Redesigning an antibody Fv against SdhE

The starting design is an antibody Fv that sits across the N-terminal helix of the FAD assembly factor SdhE from Reinekea.

Target sequence: MLELDVILLPFTEKRYRDLSPEDQRDYHALINCEDQDLFNWFMEKAVCPDPSIRRMVNLVLEHARQG

Starting design: VH: QVQLQESGPGLVKPSETLSLTCTVSGGSVSSSYYVWGWIRQPPGKGLEWIGSINSKRKTSYNPSLKSRVTISVDTSKNQFSLKMNSMTAADTAVYYCARQKLVLETGGGPTIGFYFDYWGQGTLVTVSS VL: QSALTQPPSVSGAPGQRVAISCTGSSANIGGVYGVHWYQQLPRTAPKLLIYGNSNRASGVPDRFSGSQSGTSASLVITGLQPEDEADYFCQSGDSSLGAEVFGTGTKVTVL

Modelled complex:
């Protein structure tokens, strides 16, 4: 989805390199999720059950809202 | 200030391929913050989205046109392009390129969506023998 | 045909209020997608007026306002001016089509 790319790519470009190795692995887990799940999580229509992925969703949303 | 300008032939014969290019100045087609789109408008009629492309060459197309549309990007020239095969008289329209930006809001309830914040001036394409 | 329906025309005298409706469905306006509005003066490109239901684009007078409720949205022009005579289009994403959709368009006539 083009919407997801506009949300995710700026985070990848600006924040990814500064993440810990653990956070980078969790980010990779996030971006490998299904597009519909990502869309529902970013729109806050659902909450991701995995706490580590949920934390990454919140970091990405915080970045997207700043910008 | 970002500016977009369409270029290409104004006359296309039936069954031939339309090829249009949009040149972007004051901004970059490589930006991950934006998406680049094509919209058309038959004379005296409404607007129809054709398709869009991002800097990673991911595309989205209007399902009614998808079988005959290809959108591409050339980052070295700061351009993106439209090809539409099998043109007919029904494809006669003004063709616009535009920049798309995402709104993502919270607080009053979540809102998402692409809007077209900068448009080219348009180019008329007539399909005639 | 179009997933977003607008009245073909509305009219008002200078200084009056006009409202333009945009009716969609749960796949677009009634879901999570915002509504955006464009003004098209004769023989010109569309120009963004409102994005995300109610945000005015830069340089747009505050006599233009937008709102959304249920599966419908509205563009309101107060203090109608002669230069507001134009075509107006709403636009939204649509999850069932996987597409961007424009409304059918409304001609505003200033009497």
């Amino acid at each position: 989805m083009l919407e997801l790319d506009v949300i995710l790519l700026p985070f990848t470009e600006k924040r990814y390199r500064d993440l810990s190795p653990e956070d980078q692995r969790d980010y990779h887990a996030l971006i490998n999720c299904e597009d519909q799940d990502l869309f529902n999580w970013f729109m806050e229509k659902a909450v991701c059950p995995d706490p580590s992925i949920r934390r990454m969703v919140n970091l990405v949303l915080e970045h997207a809202r700043q910008g | 200030q970002v500016q977009l300008q369409e270029s290409g032939p104004g006359l296309v014969k039936p069954s031939e391929t339309l090829s249009l290019t949009c040149t972007v100045s004051g901004g970059s087609v490589s930006s991950s913050y934006y998406v680049w789109g094509w919209i058309r408008q038959p004379p005296g009629k409404g607007l129809e989205w054709i398709g869009s492309i991002n800097s990673k060459r991911k595309t989205s197309y209007n399902p009614s046109l998808k079988s005959r549309v290809t959108i591409s990007v050339d980052t070295s020239k700061n351009q993106f392009s439209l090809k539409m095969n099998s043109m007919t008289a029904a494809d006669t329209a003004v063709y616009y390129c535009a920049r798309q930006k995402l709104v993502l809001e919270t607080g009053g309830g979540p809102t998402i969506g692409f809007y077209f914040d900068y448009w080219g001036q348009g180019t008329l394409v007539t399909v005639s023998s | 045909q179009s997933a977003l329906t607008q009245p073909p025309s509305v009219s008002g005298a200078p200084g009056q209020r006009v409202a333009i409706s945009c009716t969609g469905s749960s796949a677009n306006i009634g879901g999570v997608y915002g509504v955006h509005w464009y003004q098209q003066l004769p023989r010109t490109a569309p120009k963004l007026l409102i994005y995300g239901n109610s945000n005015r684009a830069s340089g747009v007078p505050d006599r233009f306002s937008g709102s959304q409720s249920g599966t419908s949205a509205s563009l309101v022009i107060t203090g109608l001016q002669p230069e507001d005579e134009a075509d107006y289009f709403c636009q939204s994403g649509d999850s069932s089509l996987g597409a961007e959709v424009f409304g059918t368009g409304t001609k505003v006539t200033v009497l």

Binder residues are marked HC (heavy chain) or LC (light chain) and numbered sequentially along each chain; unmarked residues belong to the target. The first two HC loops follow the helix from Leu2 to Glu13. The long CDR-H3 covers Glu3, Val6 and Ile7 and reaches Phe39 and Met43, beside CDR-L1.

All structures and binding outcomes here are computed, not measured. Each mutant is compared with the template, the best design so far.

1. The first mutant has tyrosine in place of HC Ser60, isoleucine in place of HC Leu104 and aspartate in place of HC Glu105. The serine touches Leu2, the leucine touches Ile7, and the glutamate has no steady partner. The predicted effect on binding, judged against the template, is a reduction. The tyrosine packs on Met1 and Leu2 and hydrogen-bonds to Asp5, but HC Asn54 and HC Lys58 lose packing there, so the ring may crowd its neighbours.

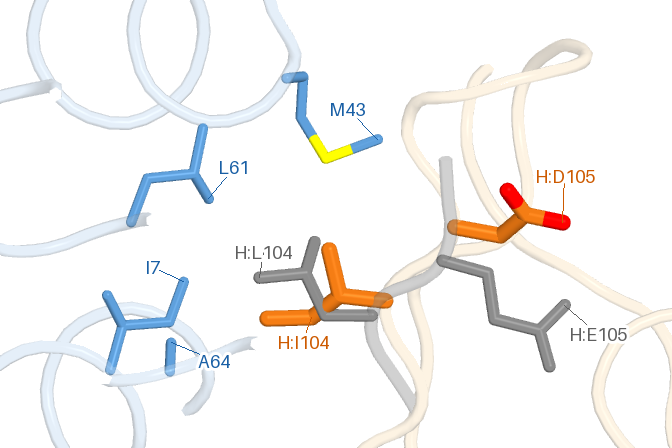
Isoleucine at HC 104 and aspartate at HC 105 with Ile7, Met43 and Leu61, showing old side chains in gray, new ones in orange and the target in blue. Only one of the repeated predictions is pictured each time, with dashes for its possible hydrogen bonds; the discussion ignores those that don't recur across predictions.

2. Glycine goes in place of HC Ser32, serine in place of HC Lys58 and isoleucine in place of HC Leu104. Beforehand, HC Ser32 hydrogen-bonds to Glu13, HC Lys58 forms a salt bridge with Asp5, and HC Leu104 touches Ile7. This yields a binder predicted to grip less firmly. The isoleucine adds Leu61, but both polar links vanish, which probably costs more.

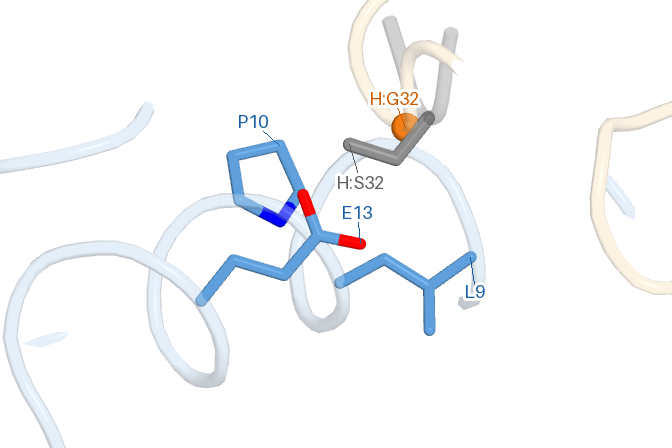
Glycine in place of HC Ser32, with Leu9, Pro10 and Glu13.

3. This mutant carries valine in place of HC Ser52, lysine in place of HC Ile112 and glutamate in place of LC Tyr33. The isoleucine rests on Glu3, Phe39 and Met43, while the serine grazes Leu2 and the tyrosine grazes Glu3. With these present, the hold is expected to loosen. No reliable pose emerges, but a charge against a greasy patch and an acid near Glu3 are both plausible liabilities.

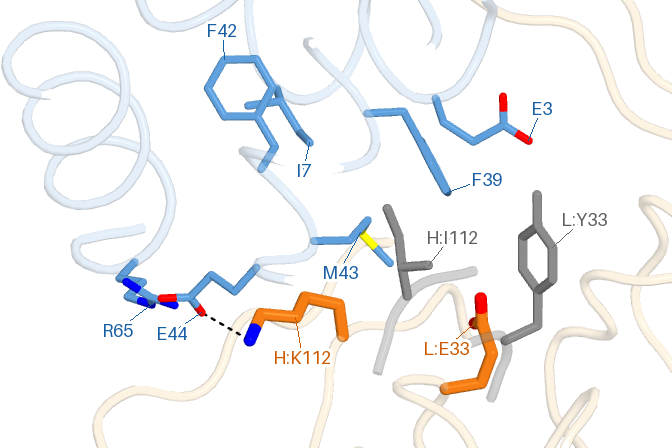
Lysine at HC 112 and glutamate at LC 33, with Glu3, Ile7, Phe39 and Met43.

4. Leucine goes in place of LC Val32, which packs on Phe39 and Lys45, and aspartate in place of LC Tyr33, at the edge of Glu3. Per the model, the pair probably lowers affinity. The leucine adds Met43, HC Pro110 loses it, and the aspartate finds no steady partner. Extra bulk or repulsion from Glu3 could be responsible.

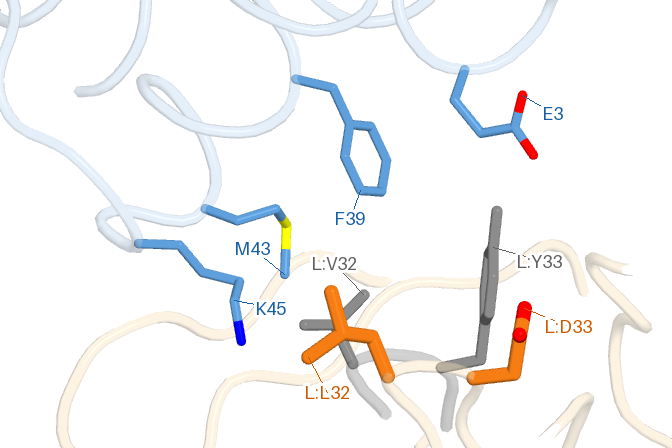
Leucine at LC 32 and aspartate at LC 33, with Glu3, Phe39, Met43 and Lys45.

5. Here the replacements are glycine in place of HC Tyr33, lysine in place of HC Ser52 and asparagine in place of HC Lys56. The old residues cover Pro10, graze Leu2 and pack on Leu9, respectively. If these are made, the binder is predicted to bind worse. The new lysine packs on Leu2, but the two shorter residues only skim the helix, likely leaving Leu9 and Pro10 less covered.

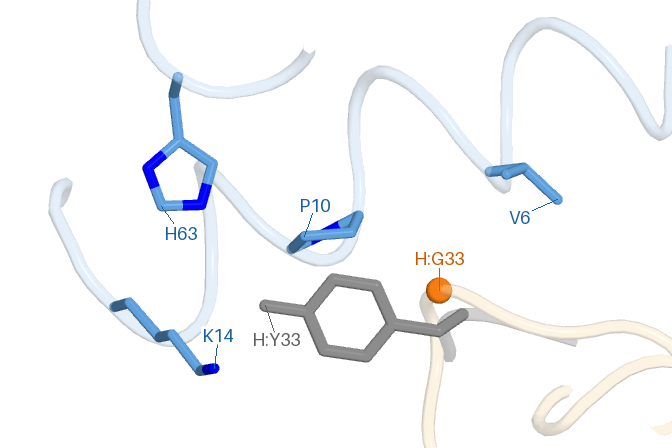
Glycine in place of HC Tyr33, with Val6, Pro10 and Lys14.

6. Serine goes in place of HC Lys56, arginine in place of HC Leu102 and alanine in place of LC Tyr33. The lysine touches Leu9, the leucine lies on Glu3, Val6 and Ile7, and the tyrosine brushes Glu3. The computed effect on binding is a large reduction, and no trustworthy pose is found. A long, charged arginine against Val6 and Ile7 is the likeliest cause, though it is not tested alone.

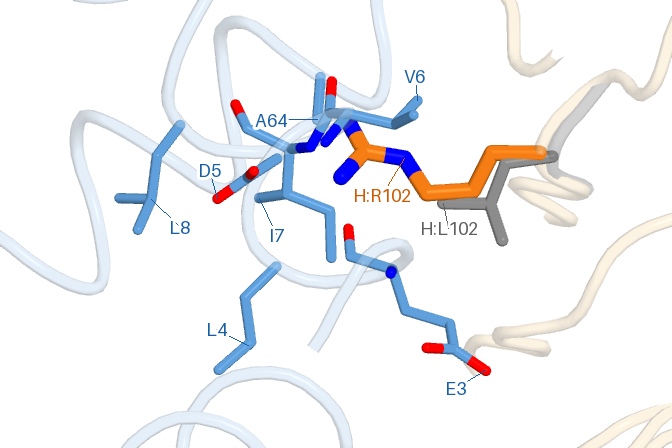
Arginine in place of HC Leu102, overlaid on the template's pose with Glu3, Val6 and Ile7.

7. The sole replacement is methionine in place of HC Phe114, whose ring packs on Leu2, Glu3 and Val6. It yields a binder modelled to grip less firmly. Methionine keeps only Glu3, suggesting that the broad ring is needed to span Leu2 and Val6.

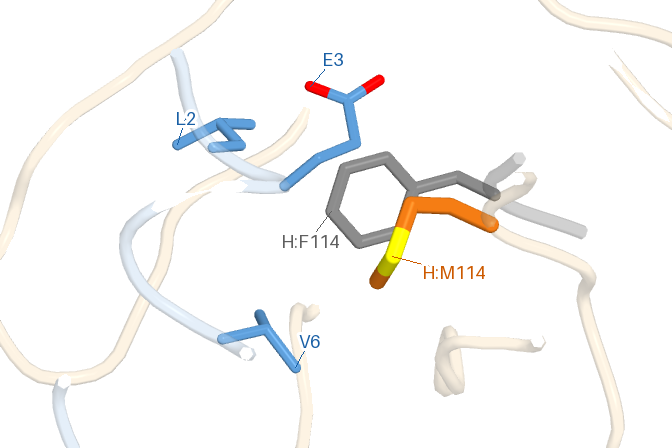
Methionine in place of HC Phe114, with Leu2, Glu3 and Val6.

8. Methionine goes in place of HC Ile112, on Glu3, Phe39 and Met43, and arginine in place of LC Gly98, which has no steady contact. Provided both are present, the hold is predicted to tighten, and this becomes the template. Methionine keeps the same partners, while arginine just reaches Met1. A flexible nonpolar chain may fit better, or positive charge may suit this acidic region; the two cannot be separated.

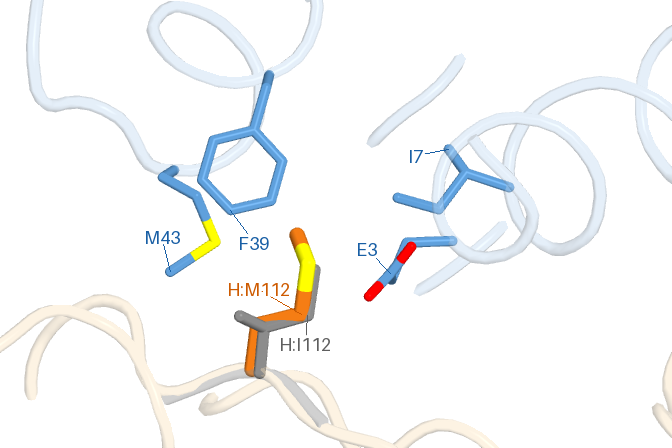
Methionine in place of HC Ile112, with Glu3, Ile7, Phe39 and Met43.

9. Next comes tryptophan in place of HC Glu105, which now brushes Arg65. Per the model, this probably lowers affinity. The tryptophan makes no lasting contact, so the structure explains little, though a weak attraction to Arg65 may be lost.

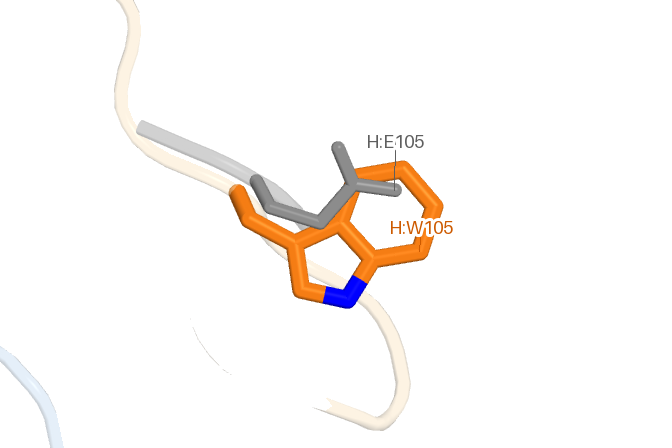
Tryptophan in place of HC Glu105, with no target residue close enough to draw.

10. This mutant has arginine in place of LC Tyr33, which lightly touches Glu3 and Phe39. If that replacement is made, the binder is predicted to bind better, and it becomes the template. Arginine forms a salt bridge with Glu3 and packs on Phe39, while HC Met112 gains Ile7. Contacts with Arg65 and Lys45 slip elsewhere. Charge pairing is the likely benefit, consistent with the poorer predictions for mutants carrying glutamate, aspartate or alanine here.

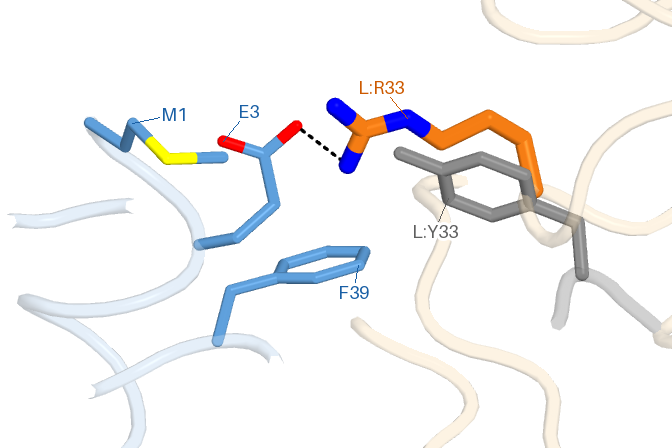
Arginine in place of LC Tyr33, with Met1, Glu3 and Phe39.

11. Lysine goes in place of HC Arg57, serine in place of HC Gly108 and tyrosine in place of HC Thr111. Only the threonine meets the target, faintly, at Met43. The predicted effect on binding is an improvement, and all three enter the template. The tyrosine still only grazes Met43, LC Val32 regains Lys45, and HC Met112 loses Glu3. These shifts do not clearly explain the gain, which may reflect loop shape.

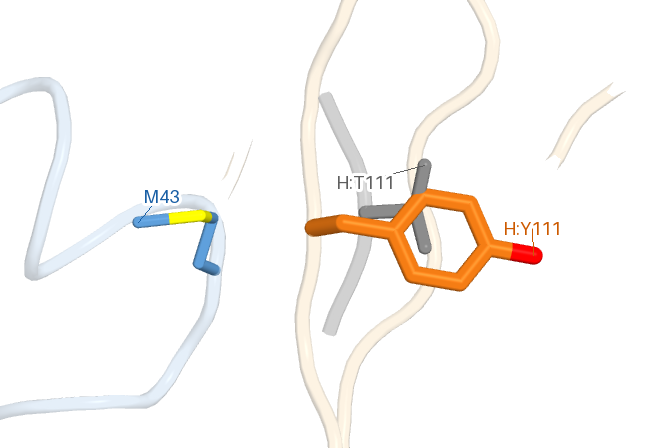
Tyrosine in place of HC Thr111, with Met43.

12. Leucine goes in place of HC Asn54, which packs on Leu2 and hydrogen-bonds to Asp5, and tyrosine returns in place of LC Arg33, the partner of Glu3. The pair yields a binder expected to grip far less firmly. Leucine spreads over Leu2, Asp5, Val6 and Leu9, but the hydrogen bond and salt bridge are both gone. Broader packing apparently cannot make up for leaving these acids less well paired.

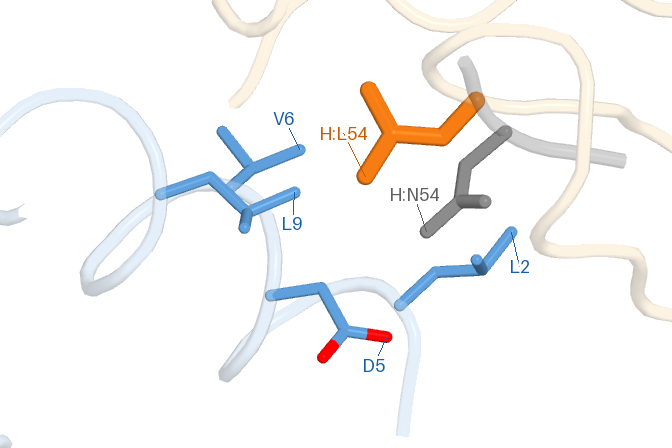
Leucine in place of HC Asn54, with Leu2, Asp5, Val6 and Leu9.

13. Isoleucine goes in place of LC Val32, which now packs on Phe39, Met43 and Lys45. With it present, the modelled hold loosens. The partners are unchanged, so they offer no explanation, but the result fits the earlier leucine in hinting at limited room.

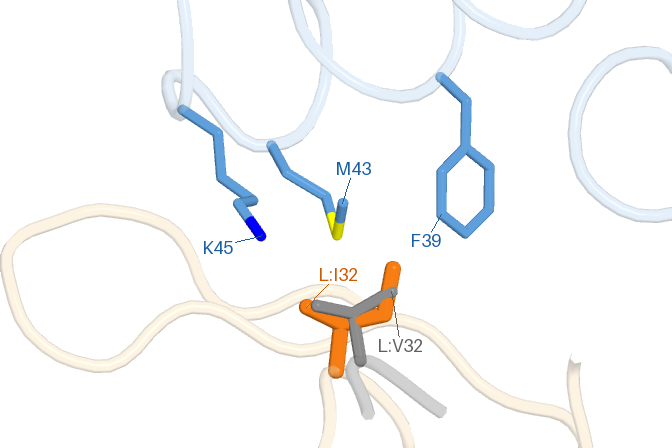
Isoleucine in place of LC Val32, with Phe39, Met43 and Lys45.

14. This mutant has lysine in place of LC Asn55, a CDR-L2 residue with no steady target contact. Per the model, it probably leaves affinity about the same, and the template stays. The lysine finds no partner either, so its charge seems to do little here.

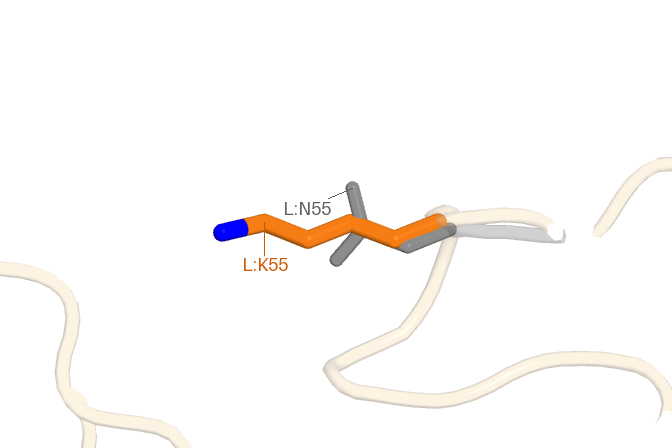
Lysine in place of LC Asn55, with no target residue close enough to draw.

15. Alanine goes in place of LC Gly34, which also lacks a steady contact. If this is made, the binder is predicted to bind about equally well, and the template is kept. The added methyl stays clear of the target and appears to be tolerated.

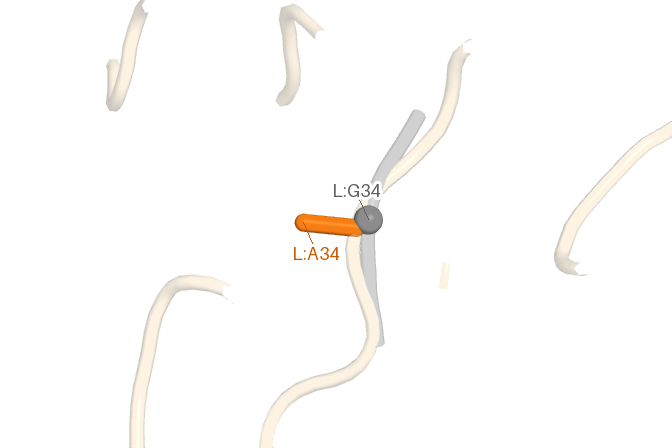
Alanine in place of LC Gly34, with no target residue close enough to draw.

16. Glycine goes in place of HC Ser32, glutamine in place of HC Pro110 and tyrosine in place of LC Val32. The serine bonds to Glu13, the other two share Met43 and Lys45, and the valine also touches Phe39. The computed effect on binding is a reduction. Glutamine keeps the proline's partners, but tyrosine loses Phe39 and glycine loses Glu13. HC Lys56 gains a salt bridge with Glu13 while HC Asn54 drops its bond to Asp5, so the losses probably outweigh the gain.

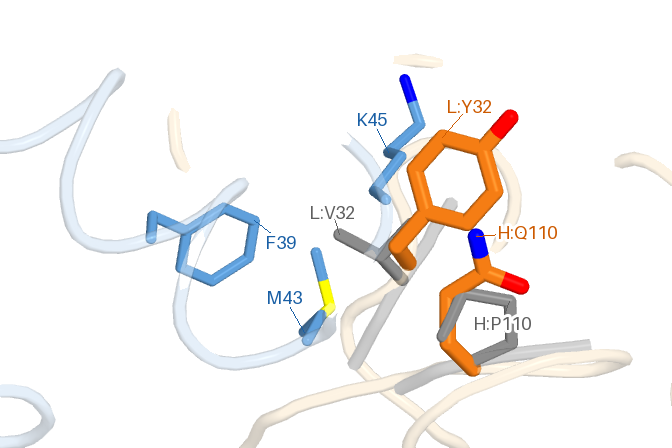
Tyrosine at LC 32 and glutamine at HC 110, with Phe39, Met43 and Lys45.

The best design is mutant 11, which has a confidently modelled interface and is predicted to bind far better than the start. It carries HC Lys57, HC Ser108, HC Tyr111, HC Met112, LC Arg33 and LC Arg98.

Final design: VH: QVQLQESGPGLVKPSETLSLTCTVSGGSVSSSYYVWGWIRQPPGKGLEWIGSINSKKKTSYNPSLKSRVTISVDTSKNQFSLKMNSMTAADTAVYYCARQKLVLETGSGPYMGFYFDYWGQGTLVTVSS VL: QSALTQPPSVSGAPGQRVAISCTGSSANIGGVRGVHWYQQLPRTAPKLLIYGNSNRASGVPDRFSGSQSGTSASLVITGLQPEDEADYFCQSGDSSLRAEVFGTGTKVTVL

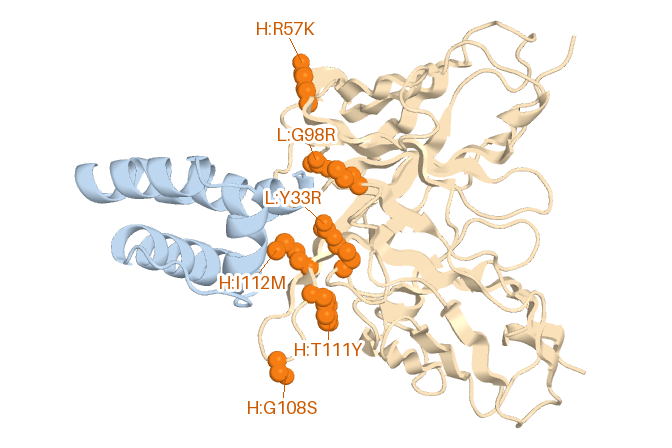
The final complex, with the target in pale blue, the binder in pale orange and side chains that differ from the start as orange spheres.

The predictions favor a nonpolar core ringed by partners for the target's acids. In the core, HC Phe114 spans Leu2 and Val6, HC Leu102 covers Val6 and Ile7, and HC Met112 links Ile7 to Phe39 and Met43. Compact LC Val32 sits beside them, while HC Tyr33 and HC Lys56 cover Pro10 and Leu9. Around the rim, Glu3 takes an arginine at LC 33, the only gain traced to a single replacement. Asp5 takes HC Lys58 and HC Asn54, and Glu13 takes a hydrogen bond from HC Ser32.

The same predictions argue against enlarging LC Val32 or swapping the ring at HC 114 for methionine. With less certainty, since those replacements come in groups, they also disfavor positive charges at HC 102 or HC 112, acids at LC 33, and trading polar links for extra packing.